The target was a DUF86 domain-containing protein from Burkholderiales.

Target sequence: MYHRSLYDIVMETGASIGQLIQALQSEDELFASTLTLRAIEAQLLIMAHTLGNVTPALHQRLIEVDWNGWTVLHDKLRHGVEPRRSEIWYAVSALVPQTMALLQDLRRKQPVWFELGY

Starting minibinder: PLSEEEKEEIRFILEFKEDEPLFVYKRIVTKLIENLKEYFDLDIDDDFIKEAKEADDKEAAEEVKDKILELID

The predicted pose of the binder on its target:
């Protein structure tokens, strides 16, 4: 139940971020669009919070995830810390896709862990 | 039925964080209810999912949490 719910949230928020940035031509375009930026920040905050609640066992299976990057981003987003542009751009361009890929790979290798009643 | 380990993990993820916006909590709670409904089949009312999505303050979200804890107990 828990691992599957975490997987679903991460994949859904990551997909939403991908859709929001797909129409953009540049980093500058993202930070010029207040509505798009706020939408991305909301998804990033959900994702960062969800990843911050992982069990030690799941954390050990995902050791290649940039956990420090998520911790820094989460802290800045929930407290409204500025400047945070570089952290947000790193997240949408690298941290999110890499975390999604690692989580998908873990599910492929350990499908029983992501069953609703494991 | 869910294992005791799974119930403990659900209780852990449902812990309310004081400095987190309500929309974060509601997203997690809503996803958890959707997956519980899939696991238990027809035992969970669609109105419960709607209640979770429509919670507009911390008190309403806490009531939804308490109902989840009753369902898994």
């Amino acid at each position: 139940m828990y691992h599957r719910s975490l997987y679903d949230i991460v994949m859904e928020t990551g997909a939403s971020i991908g859709q929001l940035i797909q129409a953009l031509q540049s980093e500058d375009e993202l930070f010029a669009s207040t509505l798009t930026l706020r939408a991305i920040e909301a998804q990033l905050l959900i994702m960062a919070h969800t990843l911050g609640n992982v069990t030690p066992a799941l954390h050990q299976r995902l050791i290649e995830v940039d956990w420090n990057g998520w911790t820094v981003l989460h802290d800045k987003l929930r407290h409204g810390v500025e400047p945070r542009r570089s952290e947000i751009w790193y997240a949408v361009s690298a941290l999110v896709p890499q975390t999604m890929a690692l989580l998908q790979d873990l599910r492929r290798k350990q499908p029983v862990w992501f069953e609703l009643g494991y | 039925p869910l294992s005791e380990e799974e119930k403990e993990e659900i209780r852990f993820i449902l812990e309310f964080k004081e400095d987190e916006p309500l929309f974060v909590y509601k997203r997690i709670v809503t996803k958890l209810i959707e997956n519980l409904k899939e696991y238990f089949d027809l035992d969970i009312d669609d109105d419960f999912i709607k209640e979770a999505k429509e919670a507009d303050d911390k008190e309403a979200a806490e009531e939804v949490k308490d109902k989840i804890l009753e369902l898994i107990d």

All structures and binding outcomes here were computed, not measured.

The first candidate combined L2M, I28R, N35I and Y39L, and my guess from the prediction was that they greatly weakened binding. In the starting baseline, binder L2 and Y39 lay against target M1, I28 met target I9 and H49, and N35 hydrogen-bonded to target S5 and D8. The mutant could not be placed reliably. A charge in a hydrophobic contact and the loss of a polar amide were both plausible causes, but neither was isolated.

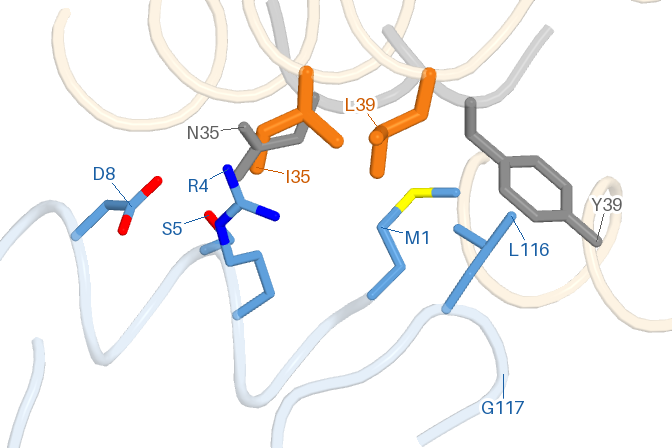
N35I and Y39L near target M1, S5, D8 and L116, with old side chains gray, new ones orange and target residues blue. These views use one predicted model apiece and draw its polar contacts as dashes; a bond that most other predictions lack is treated as absent in the text.

The predicted verdict on F23V was much worse binding. Binder F23, in helix 2, had rested on target A42 and I46, and with valine no dependable complex emerged. The smaller side chain may have covered too little of that hydrophobic patch.

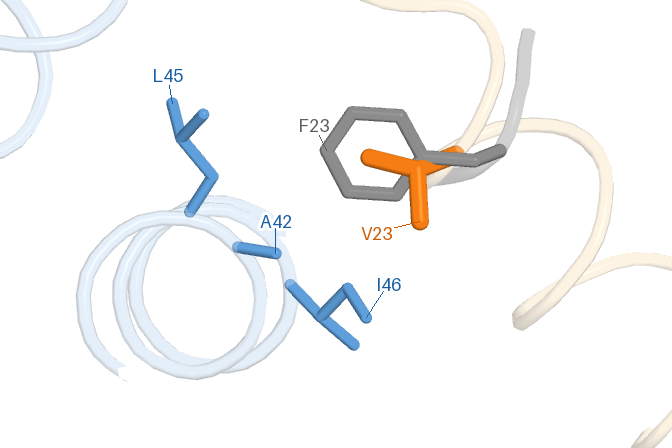
F23V beside target A42, L45 and I46.

Per the run, E20P appeared to compromise modelled binding severely. In the binder's loop between helices 1 and 2, E20 had hydrogen-bonded to target H49 and H74. Proline still touched H49 but offered no polar side chain, a loss that new packing elsewhere apparently could not offset.

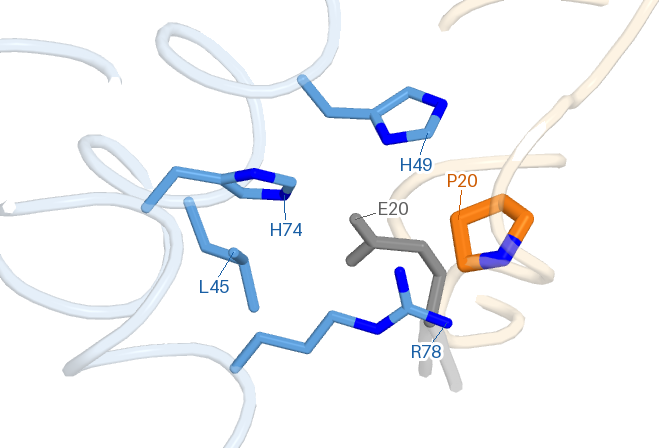
E20P among target L45, H49, H74 and R78.

Put simply, F12E, E20N, F23L and V24F were predicted to make the binder stick far less tightly. Binder F12 had touched target N53, E20 had engaged the target histidines, and F23 and V24 had covered the patch around target I46. With no trustworthy pose, I could not apportion the damage.

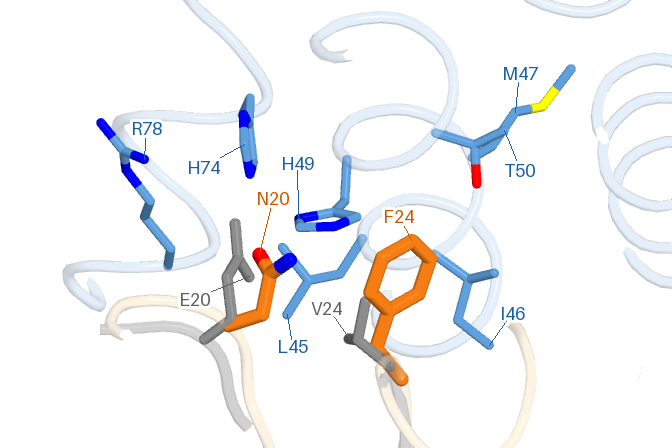
V24F and E20N laid onto the baseline pose, near target L45, I46, H49 and H74.

In terms of computed binding, D19P was a large step backward from the baseline. The binder's loop aspartate had formed a salt bridge with target R78, and the mutant had no convincing placement. Proline removes the charge and restricts the backbone, and either could have mattered.

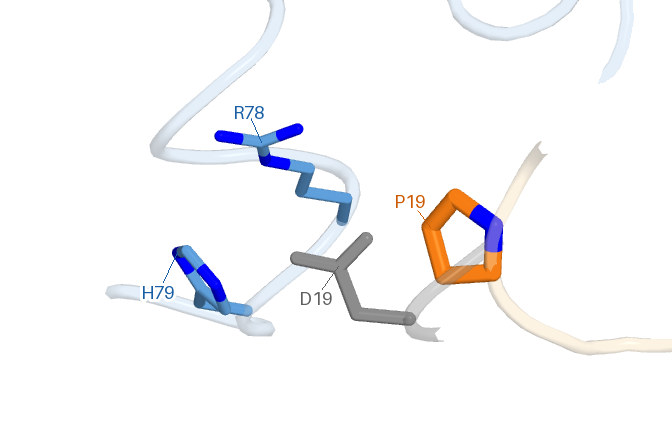
D19P laid onto the baseline pose, beside target R78 and H79.

With N35E included, the binder was expected to underperform the baseline. Its helix 2 asparagine had hydrogen-bonded to target S5 and D8. Glutamate kept S5 and reached target Y2, but brought a negative charge close to D8, and that repulsion probably outweighed the gain.

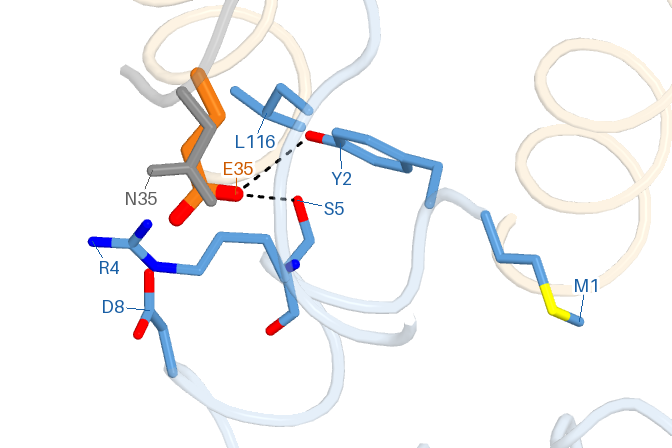
N35E near target Y2, R4, S5 and D8.

My reading of E6R, I28L, K31F and L36I was that together they weakened predicted binding. The conservative swaps at binder positions 28 and 36 kept their partners. However, R6 lost the glutamate's hydrogen bonds to the backbone of target M1 and Y118, and F31 could only lean on target E12 where lysine had made a salt bridge. I suspected those polar losses.

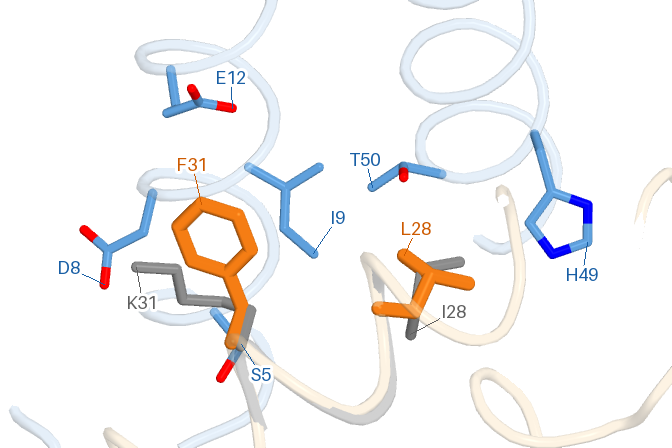
K31F and I28L near target D8, I9, E12 and H49.

For F12N, I13L, F23V and N35H, the computed verdict was greatly improved binding, and this candidate replaced the starting design as the baseline. Binder N12 exchanged packing on target N53 for a backbone hydrogen bond. Position 13 moved from target Y2 to S5 and T50, adding a backbone hydrogen bond to H49. Binder H35 preserved the bonds to target S5 and D8 and also touched R4.

Nearby, binder E15 and F16 picked up target N53 and H49, respectively, while E20 let go of H49. Binder V23 only grazed its hydrophobic patch. Since F23V alone had fared badly, the other mutations presumably compensated, perhaps by reseating helix 1 and the loop, though none could be credited individually.

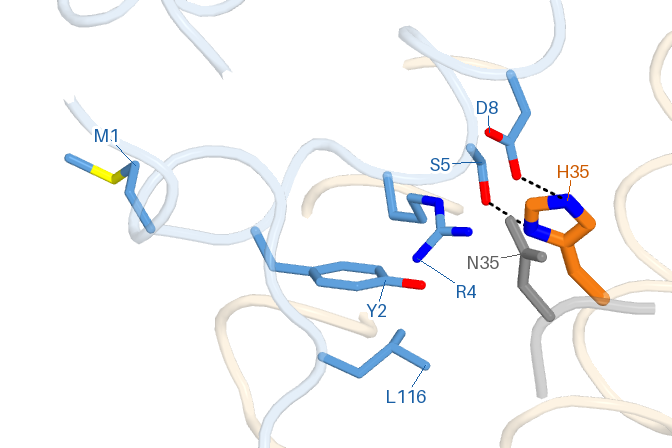
N35H beside target R4, S5 and D8.

In the calculations, N12Y appeared to compromise binding. Tyrosine retained the backbone hydrogen bond to target N53 and added packing on T55 and P56. The binder's loop contacts around target R78 shifted, and binder F40 left target Y2, but these trades did not clearly explain the decline.

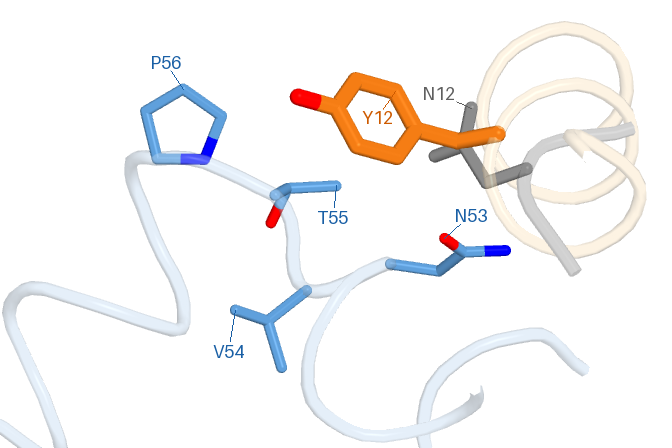
N12Y near target N53, T55 and P56.

Simply put, E15N left the binder predicted to stick about as before, and it was not kept. This loop position bonded to target N53 through its backbone, which asparagine also managed. Binder E18 lost its backbone bond to target R78 at no evident cost.

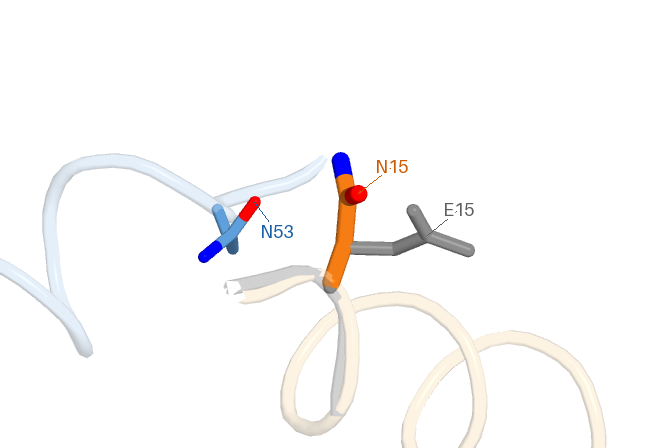
E15N beside target N53.

For predicted binding, R27F was an improvement over the baseline and was carried forward. The helix 2 arginine had hydrogen-bonded to target Q43 and touched I46. Phenylalanine gave up that bond but spread across target E12, T13 and I46, suggesting that this surface suited a broad nonpolar ring. Meanwhile, binder Y39 took over from H35 at target R4 and D8.

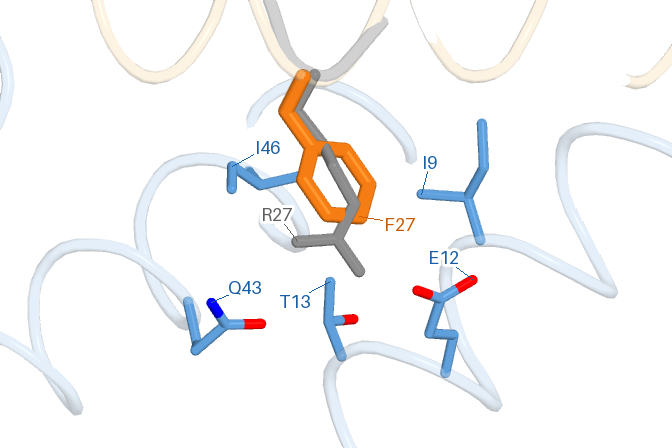
R27F among target E12, T13, Q43 and I46.

As long as it carried E5D, E6L, E9D and N12H, the binder was expected to fall far short of the new baseline. Binder E5 had hydrogen-bonded to the backbone of target M1, and E9 to that of R4, S5 and L6. Binder E6 had touched target Y2 and L116, and N12 had bonded to N53. No reliable complex emerged. Aspartate may have been too short to reach the target backbone, although that was not tested separately.

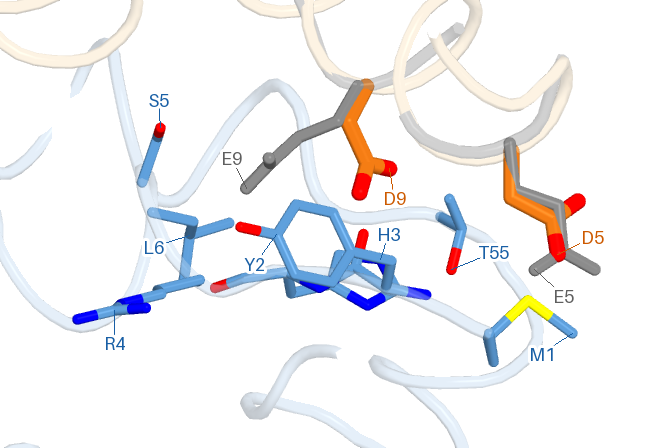
E9D and E5D laid onto the baseline pose, along target M1 through L6.

My guess for E20G, going by the model, was much weaker binding. Binder E20 had hydrogen-bonded to target H74 and lain against R78, and the glycine mutant found no secure position. As with proline earlier, losing the side chain that held H74 seemed a likely cause, perhaps compounded here by a floppier loop.

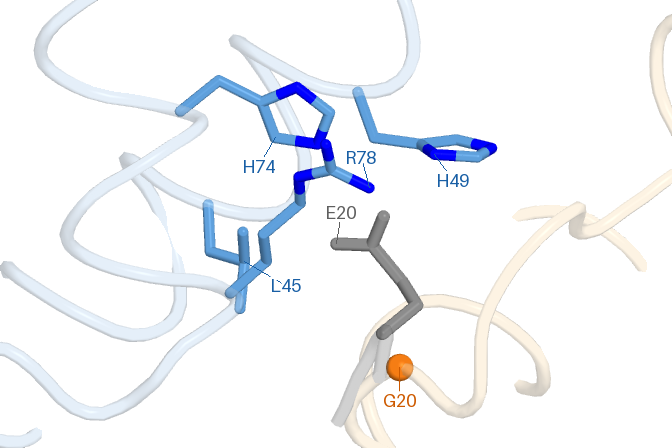
E20G near target H49, H74 and R78.

The verdict on F27I was sharply worsened binding in the prediction. Isoleucine kept target I46 but lost the ring's contacts with E12 and T13, and binder V24 also slipped off I46. Hydrophobicity alone was apparently insufficient without reach.

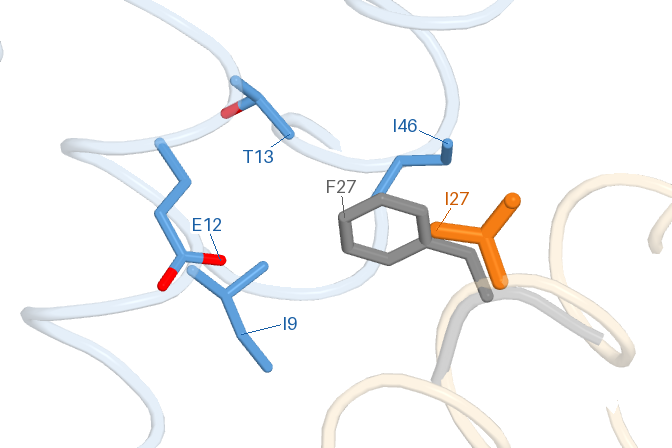
F27I beside target E12, T13 and I46.

Per the run, N12E, K17L, E20N and H35N appeared to damage computed binding badly. Binder K17 and E20 had both rested against target H74 and R78, while N12 bonded to target N53 and H35 to S5. The mutant's placement was too uncertain to interpret, although the earlier results at position 20 made E20N a suspect.

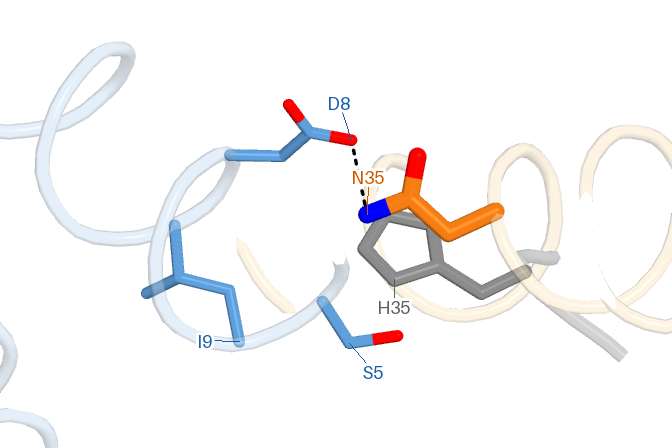
H35N near target S5, D8 and I9.

Put plainly, E9N, E18W, V24W and H35Y were predicted to loosen the binder's grip drastically. Binder E9 had held the target's N-terminal backbone, E18 and H35 had bonded to target R78 and S5, and V24 had nestled among target L45, I46 and H49. Shortening E9 or crowding the valine site could have been responsible, but there was no credible pose to check.

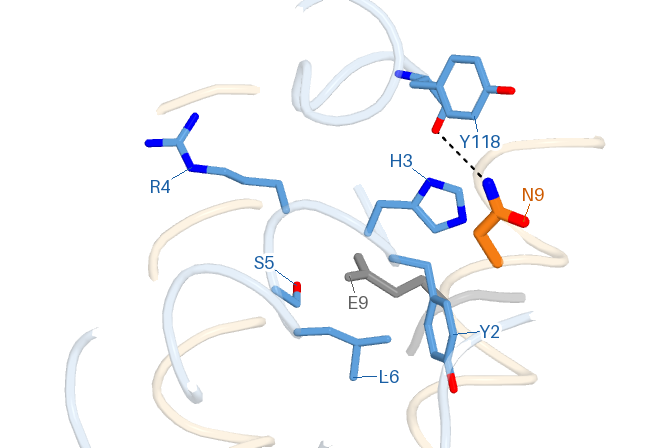
E9N along target Y2 through L6.

In terms of modelled binding, E15N, now tried with F27 present, was neither a gain nor a loss, and the baseline stood. This time asparagine merely brushed target H49 and N53, and binder positions 12 and 15 both lost their backbone bonds to N53. Those bonds seemed dispensable in this setting.

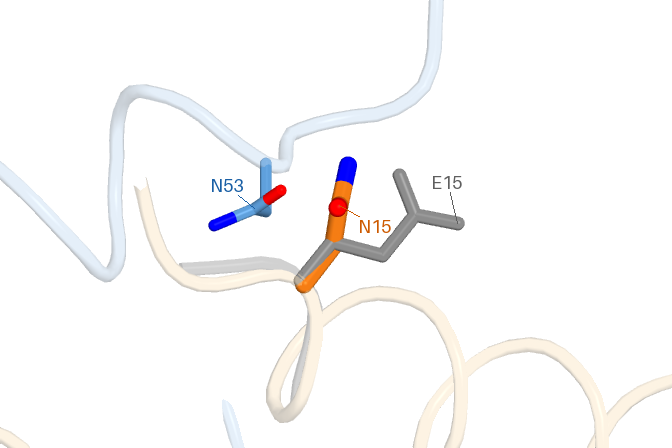
E15N next to target N53.

With E5I, H35N, Y39E and F40M included, the binder was expected to trail the baseline by a wide margin. Binder N35 bonded to target S5 and D8, and E39 traded the tyrosine's bond to D8 for a salt bridge with target R4. However, I5 lost the bond to target M1, and M40 lost the ring's packing on target Y2 and L116. Those losses probably outweighed the new polar contacts.

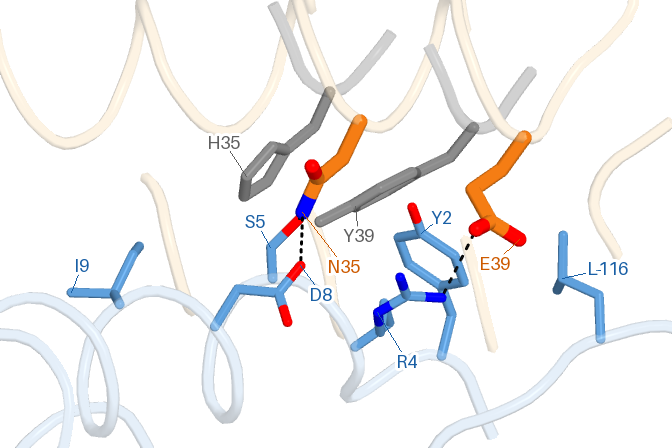
Y39E and H35N near target R4, S5 and D8.

The best design overall carried F12N, I13L, F23V, R27F and N35H. It was predicted to bind far better than the start, with a confidently modelled interface.

Final sequence: PLSEEEKEEIRNLLEFKEDEPLVVYKFIVTKLIEHLKEYFDLDIDDDFIKEAKEADDKEAAEEVKDKILELID

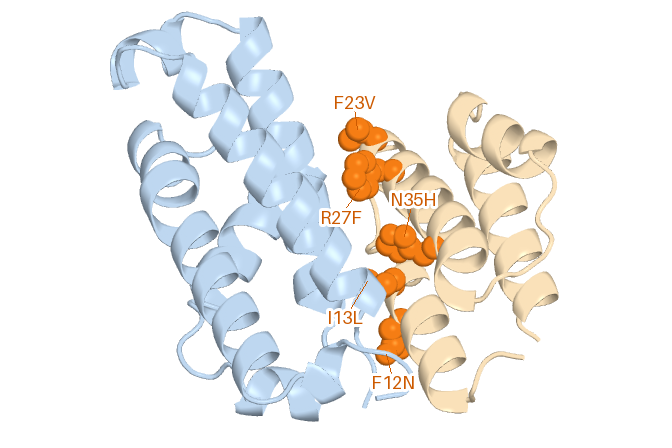
The whole final complex, with the target pale blue, the binder pale orange and side chains that differ from the start as orange spheres.

In the binder's helix 1, the predictions favored glutamates at 5 and 9 against the target's N-terminal backbone, with asparagine at 12 and leucine at 13 near target N53 and T50, though most of that evidence came from grouped mutations. In the loop, they favored E20 against target H74 and R78, while position 15 accepted glutamate or asparagine. In helix 2, the clearest preference was an aromatic ring at 27 spanning target E12, T13 and I46. The best model also kept aliphatic V24 and I28 against target H49, K31 paired with target E12, hydrogen-bonding H35 and Y39 at target S5 and D8, and F40 on target Y2 and L116.

The predictions disfavored proline at binder position 19, proline or glycine at 20, tyrosine at 12, isoleucine at 27, and an acid at 35 beside target D8. Valine at 23 was tolerated only alongside the mutations at 12, 13 and 35, so its cost depended on the rest of the interface.